# Improving a predicted antibody interface, one variant at a time

## The starting design

The target is a transcription regulator from Bradyrhizobium, a PadR N-terminal domain-containing protein. The binder is an antibody Fv, a heavy variable domain (VH) paired with a light one (VL). Residues are numbered sequentially along each chain, not by an antibody scheme.

Target sequence: MPEPRLTSQGMRVLNAFIEAGHVELSGADISERTGMLSGTLYPILIRFREAGWLKDRWEDDSPIELGRPKKRFYRLTPSGQRAFERGQEKAMSGAIAWAR

Starting design, VH and VL: VH: DVQLQESGPSLVKPSQTLSLTCSVTGDSITRSYWSWIRKFPGNRLEYMGFVSFRGVTRYNPSLKSRISITRDTSKNQYYLDLNSVTTEDTATYYCANTIRIYWGQGTLVTVSA VL: DIVLTQSPATLSVTPGNSVSLSCRASQSDEIFIHWYQQKSHESPRLLIKYDTERLSGIPSRFSGSGSGTDFTLSINSVETEDFGMYFCQQNFLYPLTFGGGTKLEIK

This is the structural model for those sequences.
């Protein structure tokens, strides 16, 4: 897959993981941190997963043990961090104004 | 044209708090990530932590309750506080932007009675 | 924590000869290595990012290679300005960590 274009919204998604460190984030966690609604966020998560910038997994516990449906969690990969840092370089050169 | 400059005392007594300032010119600290790194005698480097453009901090677990990184966006400065220092905290302290492009020149802080 | 072991600790070389500096990571997780040069009384200078990407303005005699747990900085035809300390740094798994350094000195 060719790498996706890295937009302001994409930078905000990746930034959520950088600030959180190695913590896995659910879609709801990412939505809260970025302020993005699911209709905007989910297409970005799909593209980043397909690019290898994010990996996802379902919770290991069954819904019975959890008392609720399983959640999907995402984590940043080294390639995703590289993409974020390249995006920062463009923003410092004035190419993208994403950090507002 | 981005410059980072460390300032603060060069001598701190054991058990006191080491406090340093990084003054940033040519860029705004409301963008990107801003870090502290130190180099011990014997050339060992340690990443201490960062403060993000949103004010979110993350610290090296080895320093956990002793370290605080804060900022003042109106002065375009960010700060390091390291509590309860010992002689083992003697090092050259650097401020750096995301450890990639810009480093301050470093300031030697000696912890001695 | 990811431990980076650099070897040799000191490398003596006659200018004009080529050298290789080793950086070995304690885990084979997906990580990237940055390489820094630090001369006496100067701040670290980033040479190579993401294993192999030489920064603009860095001489082509510097190159990075490796993957997994074994990473190498190569300097072809060492010049007198190249003497100093070299550090590798992993920049993904928190906390970020540095290798112990290799001192490159004149033979």
């Amino acid at each position: 897959m060719p790498e996706p274009r890295l937009t302001s919204q994409g930078m905000r998604v990746l930034n959520a993981f950088i600030e959180a460190g190695h913590v896995e984030l659910s879609g709801a966690d990412i939505s809260e941190r970025t302020g993005m609604l699911s209709g905007t966020l989910y297409p970005i998560l799909i593209r980043f997963r397909e690019a290898g910038w994010l990996k996802d997994r379902w919770e290991d516990d069954s819904p019975i043990e959890l008392g609720r449906p399983k959640k999907r969690f995402y984590r940043l990969t080294p390639s995703g961090q590289r993409a974020f840092e390249r995006g920062q370089e463009k923003a410092m050169s004035g190419a993208i104004a994403w950090a507002r | 044209d981005v410059q980072l400059q460390e300032s603060g005392p060069s001598l701190v007594k054991p058990s006191q708090t080491l406090s340093l300032t990084c003054s940033v010119t040519g860029d705004s600290i409301t963008r990107s990530y801003w870090s502290w790194i130190r180099k011990f005698p014997g050339n060992r480097l340690e990443y201490m932590g960062f403060v993000s453009f949103r004010g979110v901090t993350r610290y090296n677990p080895s320093l956990k309750s002793r370290i605080s990184i804060t900022r003042d966006t109106s002065k375009n400065q960010y700060y390091l506080d390291l509590n309860s220092v010992t002689t083992e905290d003697t090092a050259t302290y650097y401020c750096a932007n995301t450890i990639r492009i810009y480093w301050g020149q470093g300031t030697l802080v000696t912890v001695s009675a | 924590d990811i431990v980076l072991t650099q070897s040799p600790a000191t490398l003596s070389v006659t200018p004009g000869n080529s050298v290789s500096l080793s950086c070995r990571a304690s885990q084979s997780d997906e990580i990237f290595i940055h390489w820094y040069q630090q001369k006496s009384h100067e701040s670290p200078r980033l040479l190579i990012k993401y294993d192999t990407e030489r920064l603009s303005g860095i001489p082509s005699r510097f190159s990075g290679s490796g993957s997994g747990t074994d990473f190498t900085l190569s300097i072809n035809s060492v010049e007198t300005e190249d003497f100093g300390m070299y550090f590798c740094q992993q920049n993904f798994l928190y906390p970020l960590t540095f290798g112990g350094g290799t001192k490159l000195e004149i033979k």

No experiment stands behind what follows: structures are predicted, and binding effects are judged from those predicted complexes and how their interfaces score.

VH covers one helical patch of the target. Y33 hydrogen-bonds to the target's N15 and packs on I18 and F84, while S52, R54 and V56 gather around the acidic E19. F53 reaches N15, W98 and A99, R58 sits over A20 and G21, and Y102 packs on M92. VL covers the neighboring surface. Its E30 pairs with the target's K55, K49 with E89, and E53 with R82 and R86. F92 lies among H22, L76, T77, P78 and Q81.

Each variant below is compared with the working design, the best so far. Try to guess each outcome before reading it.

## Variant 1: VH R54S and I101Y, VL D29V and I31K

In the starting design, VH R54 packs on the target's E19 and forms a salt bridge with it. VH I101 only grazes E89, VL I31 only grazes P78, and VL D29 has no steady contact. This variant changes all four.

The modelled interface deteriorates badly, and the working design stays as it was. The prediction doesn't settle on a reliable placement, so there are no new contacts to read. With four mutations made together, none can be singled out.

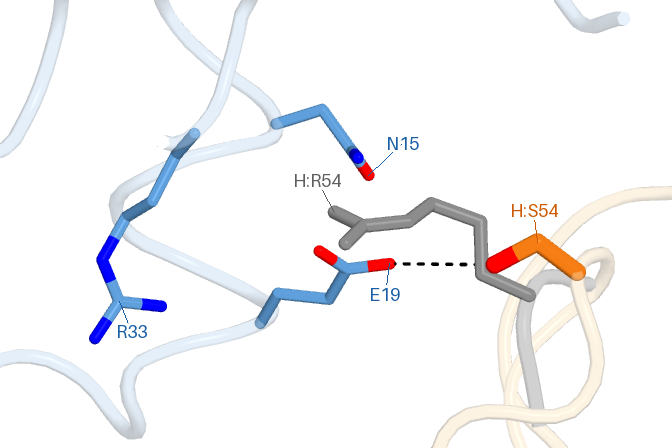
Close-up of VH R54S, with the old side chain in gray, the new one in orange and the target's N15, E19 and R33 in blue. The close-ups each come from a single predicted structure, whose polar contacts are dashed; a bond that most other predictions lack is treated as absent in the text.

## Variant 2: VH R58N

VH R58 uses its side chain to hydrogen-bond to the backbone of the target's E19 and A20, and it packs on A20 and G21. Asparagine is shorter and uncharged.

Predicted affinity falls, and the mutation is not kept. N58 makes no steady contact with the target. The shorter side chain probably can't replace what arginine did here. Contacts shift elsewhere too: VL K49 now pairs with the target's E85 instead of E89.

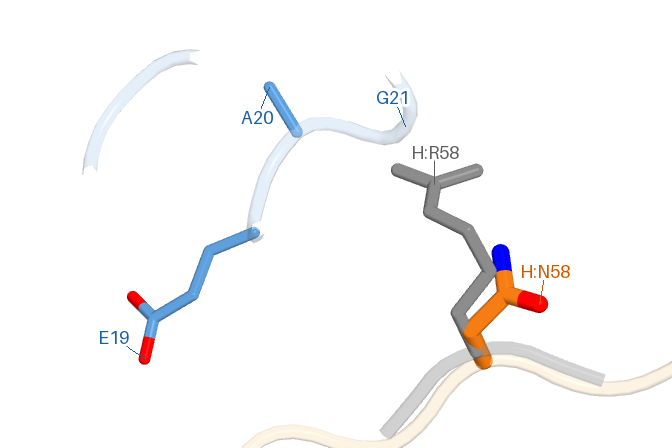
Close-up of VH R58N near the target's E19, A20 and G21.

## Variant 3: VH S52R

VH S52 is a small residue that hydrogen-bonds to the target's E19 and packs on it. Arginine would bring a positive charge toward that acid, but also far more bulk.

The variant is predicted to bind much worse, so S52 remains. No dependable pose emerges. Size is the likelier problem, since the charge itself should suit E19.

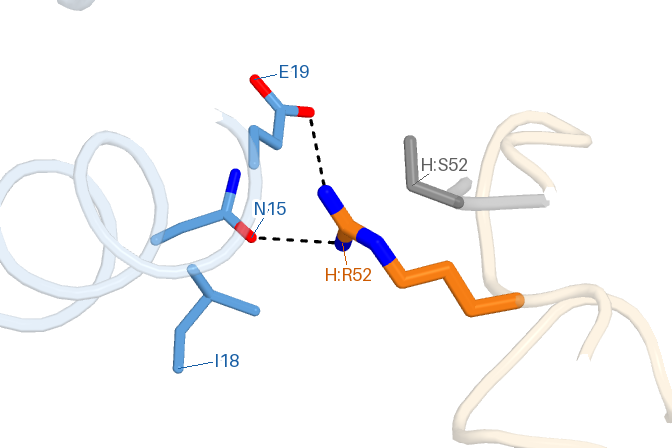
Close-up of VH S52R near the target's N15, I18 and E19.

## Variant 4: VH R54Y

R54 is still in the working design, with its salt bridge to the target's E19. Tyrosine gives up the charge for an aromatic ring.

The mutation is predicted to be harmless: the computed ranking hardly moves, and the working design is unchanged. Y54 touches the target's R12, N15 and E19 only lightly, while VH Y33 gains packing on N15 and VH F53 on F84. Those gains may offset the lost salt bridge.

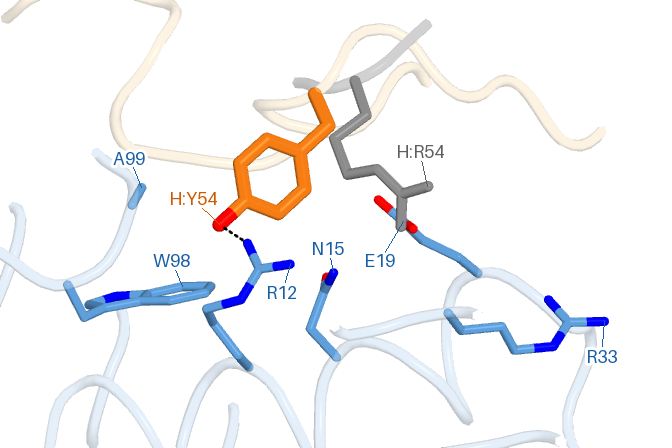
Close-up of VH R54Y near the target's R12, N15, E19, R33, W98 and A99.

## Variant 5: VL E30I

VL E30 forms a salt bridge with the target's K55 and packs on P78. Isoleucine keeps some bulk but has no charge.

Predicted affinity falls, and E30 is retained. I30 packs on the target's R75 and P78, so contact continues, but K55 loses its acidic partner. That loss is a plausible reason for the decline, although VL F32 also stops packing on R82.

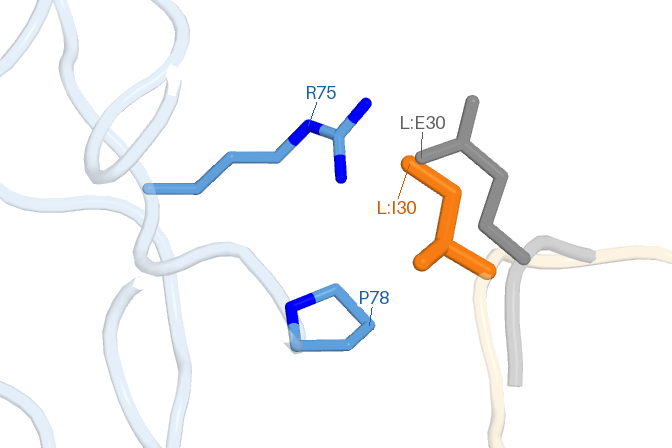
Close-up of VL E30I near the target's R75 and P78, with the old binder laid onto the new pose.

## Variant 6: VH F53L and VL I31R

VH F53 packs on the target's N15, W98 and A99. VL I31 does little more than brush P78. One mutation trims an aromatic side chain, and the other adds a charge at the edge.

Together they are predicted to make almost no difference, and neither is carried forward. L53 still packs on W98, and R31 in VL touches P78 as lightly as isoleucine did. Leucine is also hydrophobic, which may be enough to hold W98.

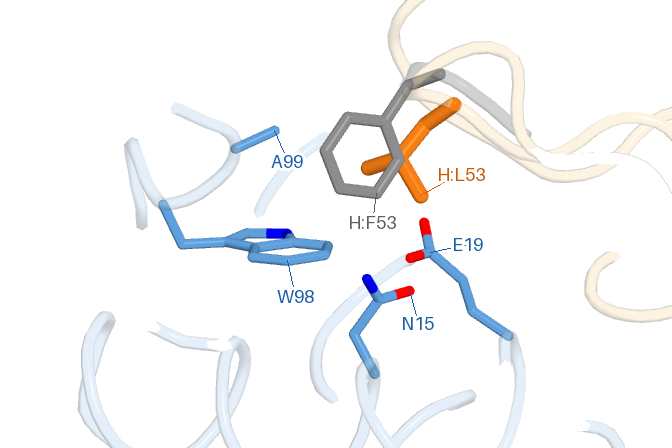
Close-up of VH F53L near the target's N15, E19, W98 and A99.

## Variant 7: VH Y102I and VL N91L

VH Y102 packs on the target's M92. VL N91 makes a hydrogen bond to Q81 through its own backbone. Both become aliphatic.

This pair is predicted to be harmful, and the working design stands. I102 has no steady contact, and L91 only skims H22. The hydrogen bond from VH S32 to the target's Q88 also disappears. The variant can't show which mutation matters more.

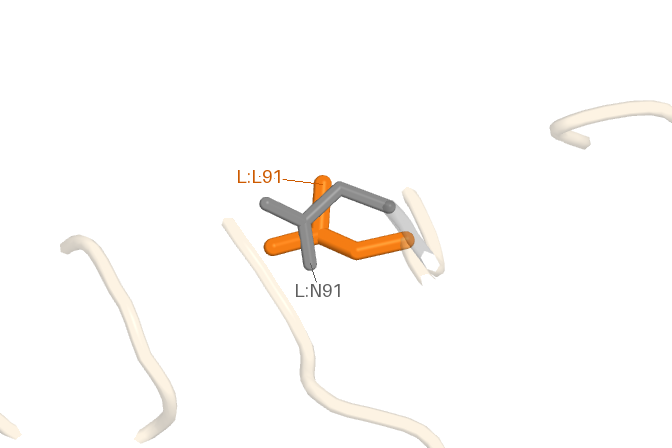
Close-up of VL N91L, with the old binder laid onto the new pose and no target residue close enough to be drawn.

## Variant 8: VH R31F and R54L, VL Y50H and Y94N

The side chain of VH R31 hydrogen-bonds to the backbone of the target's A91, and VH R54 pairs with E19. VL Y50 packs on R82 and hydrogen-bonds to E85, while VL Y94 barely meets H22.

The modelled interface deteriorates, and all four mutations are dropped. Yet several new contacts look reasonable: F31 packs on the target's M92 and A99, H50 keeps both of tyrosine's contacts, and N94 hydrogen-bonds to the backbone of G21. L54, by contrast, touches E19 only weakly. An aliphatic side chain offers that acid no polar partner, which may contribute, but the set doesn't isolate it.

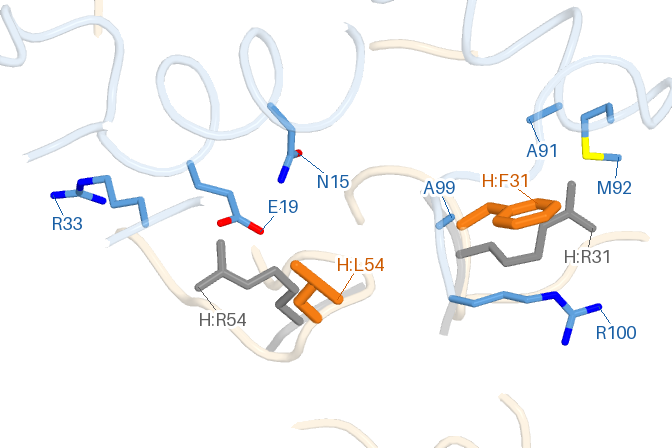
Close-up of VH R31F and R54L near the target's N15, E19, R33, A91, M92, A99 and R100.

## Variant 9: VH R54S

This mutation appeared in the first variant with three others; here it stands alone. The working design still has R54, packed on the target's E19 and bridged to it.

Predicted affinity rises, and S54 joins the working design. The serine hydrogen-bonds to E19, and VH I99 now packs on the target's Q88, while VH Y102 no longer packs on M92. E19 keeps a polar partner, but the contacts don't fully explain why giving up a salt bridge should help.

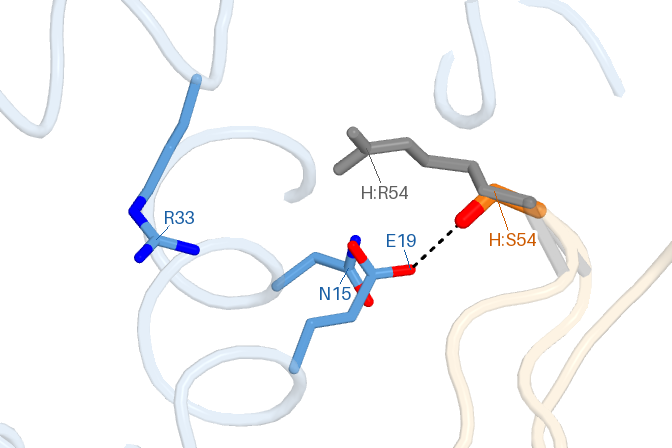
Close-up of VH R54S near the target's N15, E19 and R33.

## Variant 10: VL E30W, F32W, K49A and F92T

All four positions touch the target in VL. E30 bridges to K55, F32 packs on P78 and R82, K49 pairs with E89, and F92 packs broadly from H22 to Q81.

The variant is predicted to bind far worse and is set aside. No trustworthy pose comes out. The set removes two charged partners and a large hydrophobic contact at once, a likely cause overall, though no single mutation can be blamed.

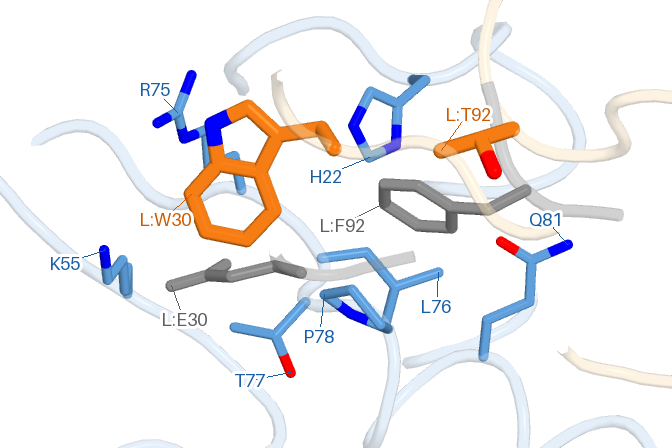
Close-up of VL F92T and E30W near the target's H22, K55, R75, L76, T77, P78 and Q81.

## Variant 11: VH R58N and VL D29I

VH R58N returns, now alongside S54. In this working design, R58 hydrogen-bonds to the backbone of the target's A20 and packs on A20 and G21. VL D29 still has no steady contact, and isoleucine replaces its charge with a hydrophobic side chain.

The modelled interface deteriorates sharply, and neither mutation is kept. N58 makes only light contact with E19 and G21, and I29 makes none that lasts. VL E30 also loses its packing on P78. Weaker contact at position 58 may play a part, but the pair doesn't separate the two effects.

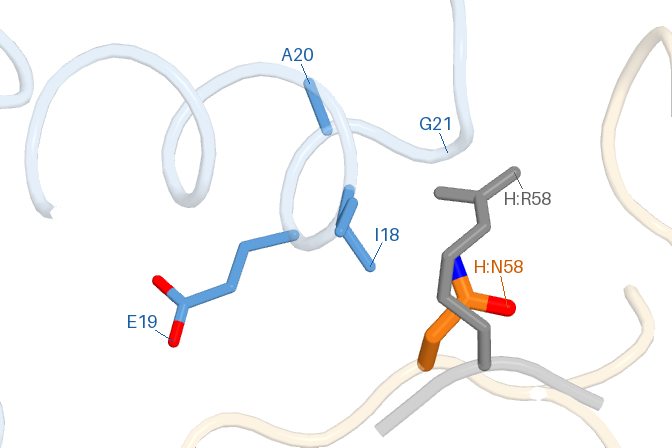
Close-up of VH R58N near the target's I18, E19, A20 and G21.

## Variant 12: VH Y33R, S52D, F53V and I99L

These mutations strike the center of the VH contact. Y33 hydrogen-bonds to the target's N15 and the backbone of E19, and packs on I18, E19 and F84. S52 hydrogen-bonds to E19, F53 covers N15, W98 and A99, and I99 packs on F84, E85 and Q88.

Predicted affinity falls steeply, and the working design is untouched. The model again finds no convincing pose. S52D places a negative charge near the acidic E19, a probable source of repulsion, but the other three changes could matter as much.

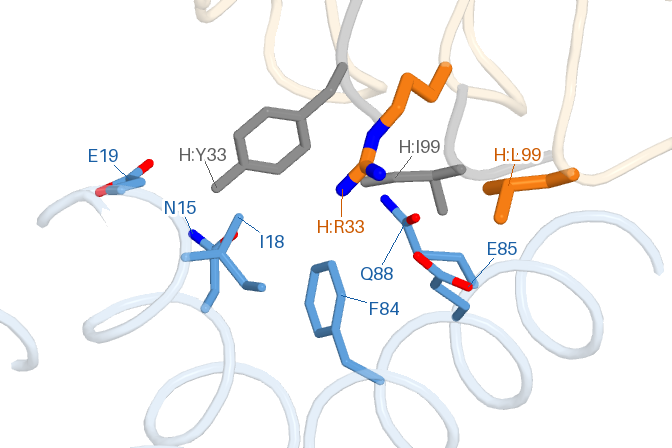
Close-up of VH Y33R and I99L near the target's N15, I18, E19, F84, E85 and Q88.

## Variant 13: VH I101Y and VL F32A

VH I101 has no steady contact in the working design. VL F32 packs on the target's P78 and R82. One mutation adds a large aromatic side chain, while the other removes one.

The pair is predicted to be helpful, and both mutations are carried forward. Y101 packs on the target's E85 and hydrogen-bonds to it, while A32 only brushes P78. VL K49 moves its salt bridge from E89 to E85. The new polar contact at E85 probably helps, although the two mutations were never tested apart.

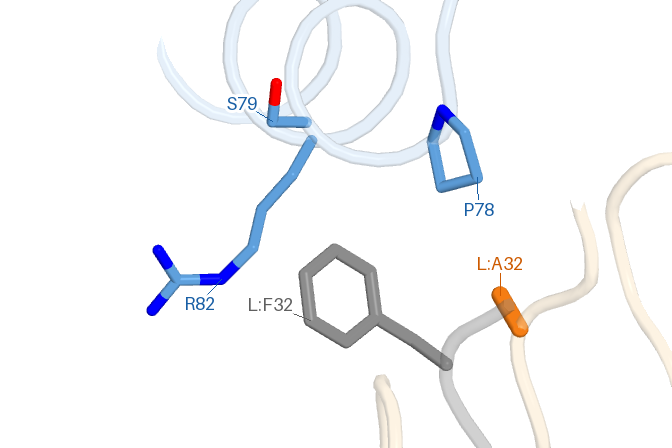
Close-up of VL F32A near the target's P78, S79 and R82.

## Variant 14: VH F53I and R58N, VL I31D and N91S

In the updated working design, VH F53 packs on the target's N15, E19 and W98, and R58 has its familiar contacts with E19, A20 and G21. VL I31 lightly touches P78, and VL N91 makes a backbone hydrogen bond to Q81.

The variant is predicted to bind better, and all four mutations enter the working design. I53 keeps W98, N58 touches lightly, and D31 is as peripheral as isoleucine was. S91 bonds to H22 and Q81 through its backbone and adds another hydrogen bond to Q81. VH R31 and R100 now pack on M92. The extra polar contact at position 91 may help, but the credit can't be divided.

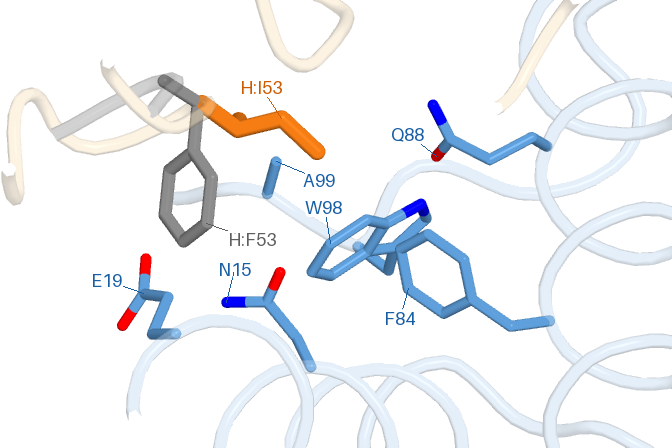
Close-up of VH F53I near the target's N15, E19, F84, Q88, W98 and A99.

## Variant 15: VL D51N

VL D51 has no steady contact with the target. Asparagine is similar in size but lacks the charge.

The mutation is predicted to be neutral, so the working design keeps D51. N51 makes no steady contact either, which fits the flat result.

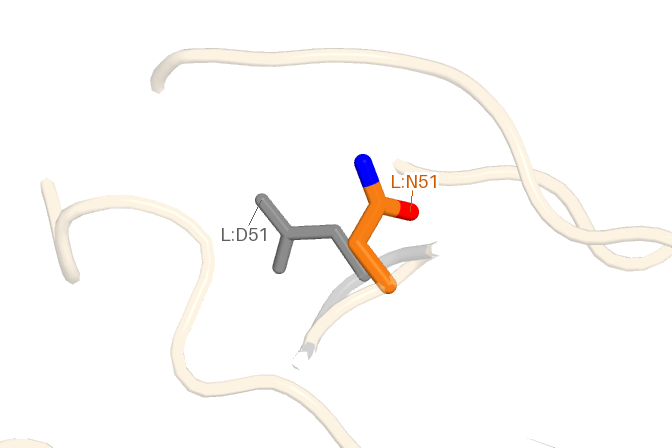
Close-up of VL D51N, with no target residue close enough to be drawn.

## The final design

The best design overall is the one reached with variant 14. It carries F53I, R54S, R58N and I101Y in VH, and I31D, F32A and N91S in VL. It is predicted to bind far better than the starting design, and its modelled interface is confident.

Final design, VH and VL: VH: DVQLQESGPSLVKPSQTLSLTCSVTGDSITRSYWSWIRKFPGNRLEYMGFVSISGVTNYNPSLKSRISITRDTSKNQYYLDLNSVTTEDTATYYCANTIRYYWGQGTLVTVSA VL: DIVLTQSPATLSVTPGNSVSLSCRASQSDEDAIHWYQQKSHESPRLLIKYDTERLSGIPSRFSGSGSGTDFTLSINSVETEDFGMYFCQQSFLYPLTFGGGTKLEIK

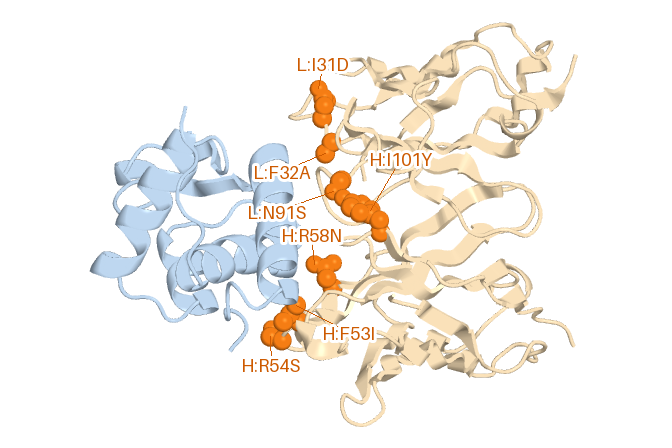
The whole final complex, with the target in pale blue, the binder in pale orange and the side chains that differ from the start as orange spheres.

## What this target favors in a binder

The predictions favor small polar residues in VH around the target's E19. S52 should stay small: arginine there was strongly unfavorable alone, and aspartate appeared in a failed set. At position 54, serine did better than arginine, tyrosine was neutral, and leucine appeared only in a weaker set. Beside them, Y33 is a central contact worth keeping, though its only replacement was tested in a group. Position 53 needs a hydrophobic side chain for W98, not necessarily an aromatic one.

Position 58 depends on context. Asparagine was unfavorable alone in the starting design, yet it belongs to the final one. Tyrosine at VH 101 offers E85 a polar, aromatic partner, with its benefit seen only alongside VL F32A.

In VL, the clearest need is an acid at position 30 for K55. K49 and E53 also make charge pairs, with E85 and R82, and are sensibly kept, though the evidence is thinner. Position 91 seems to suit a small polar residue better than leucine, and F92 looks worth preserving; both readings come from combined mutations. Position 32 doesn't require a large aromatic side chain.

Above all, the predictions advise against bulk at VH 52, loss of the charge at VL 30, and replacing several contact residues at once. Hydrophobic residues at VL 29 are also best avoided, with some doubt, because both appeared only in poor combinations.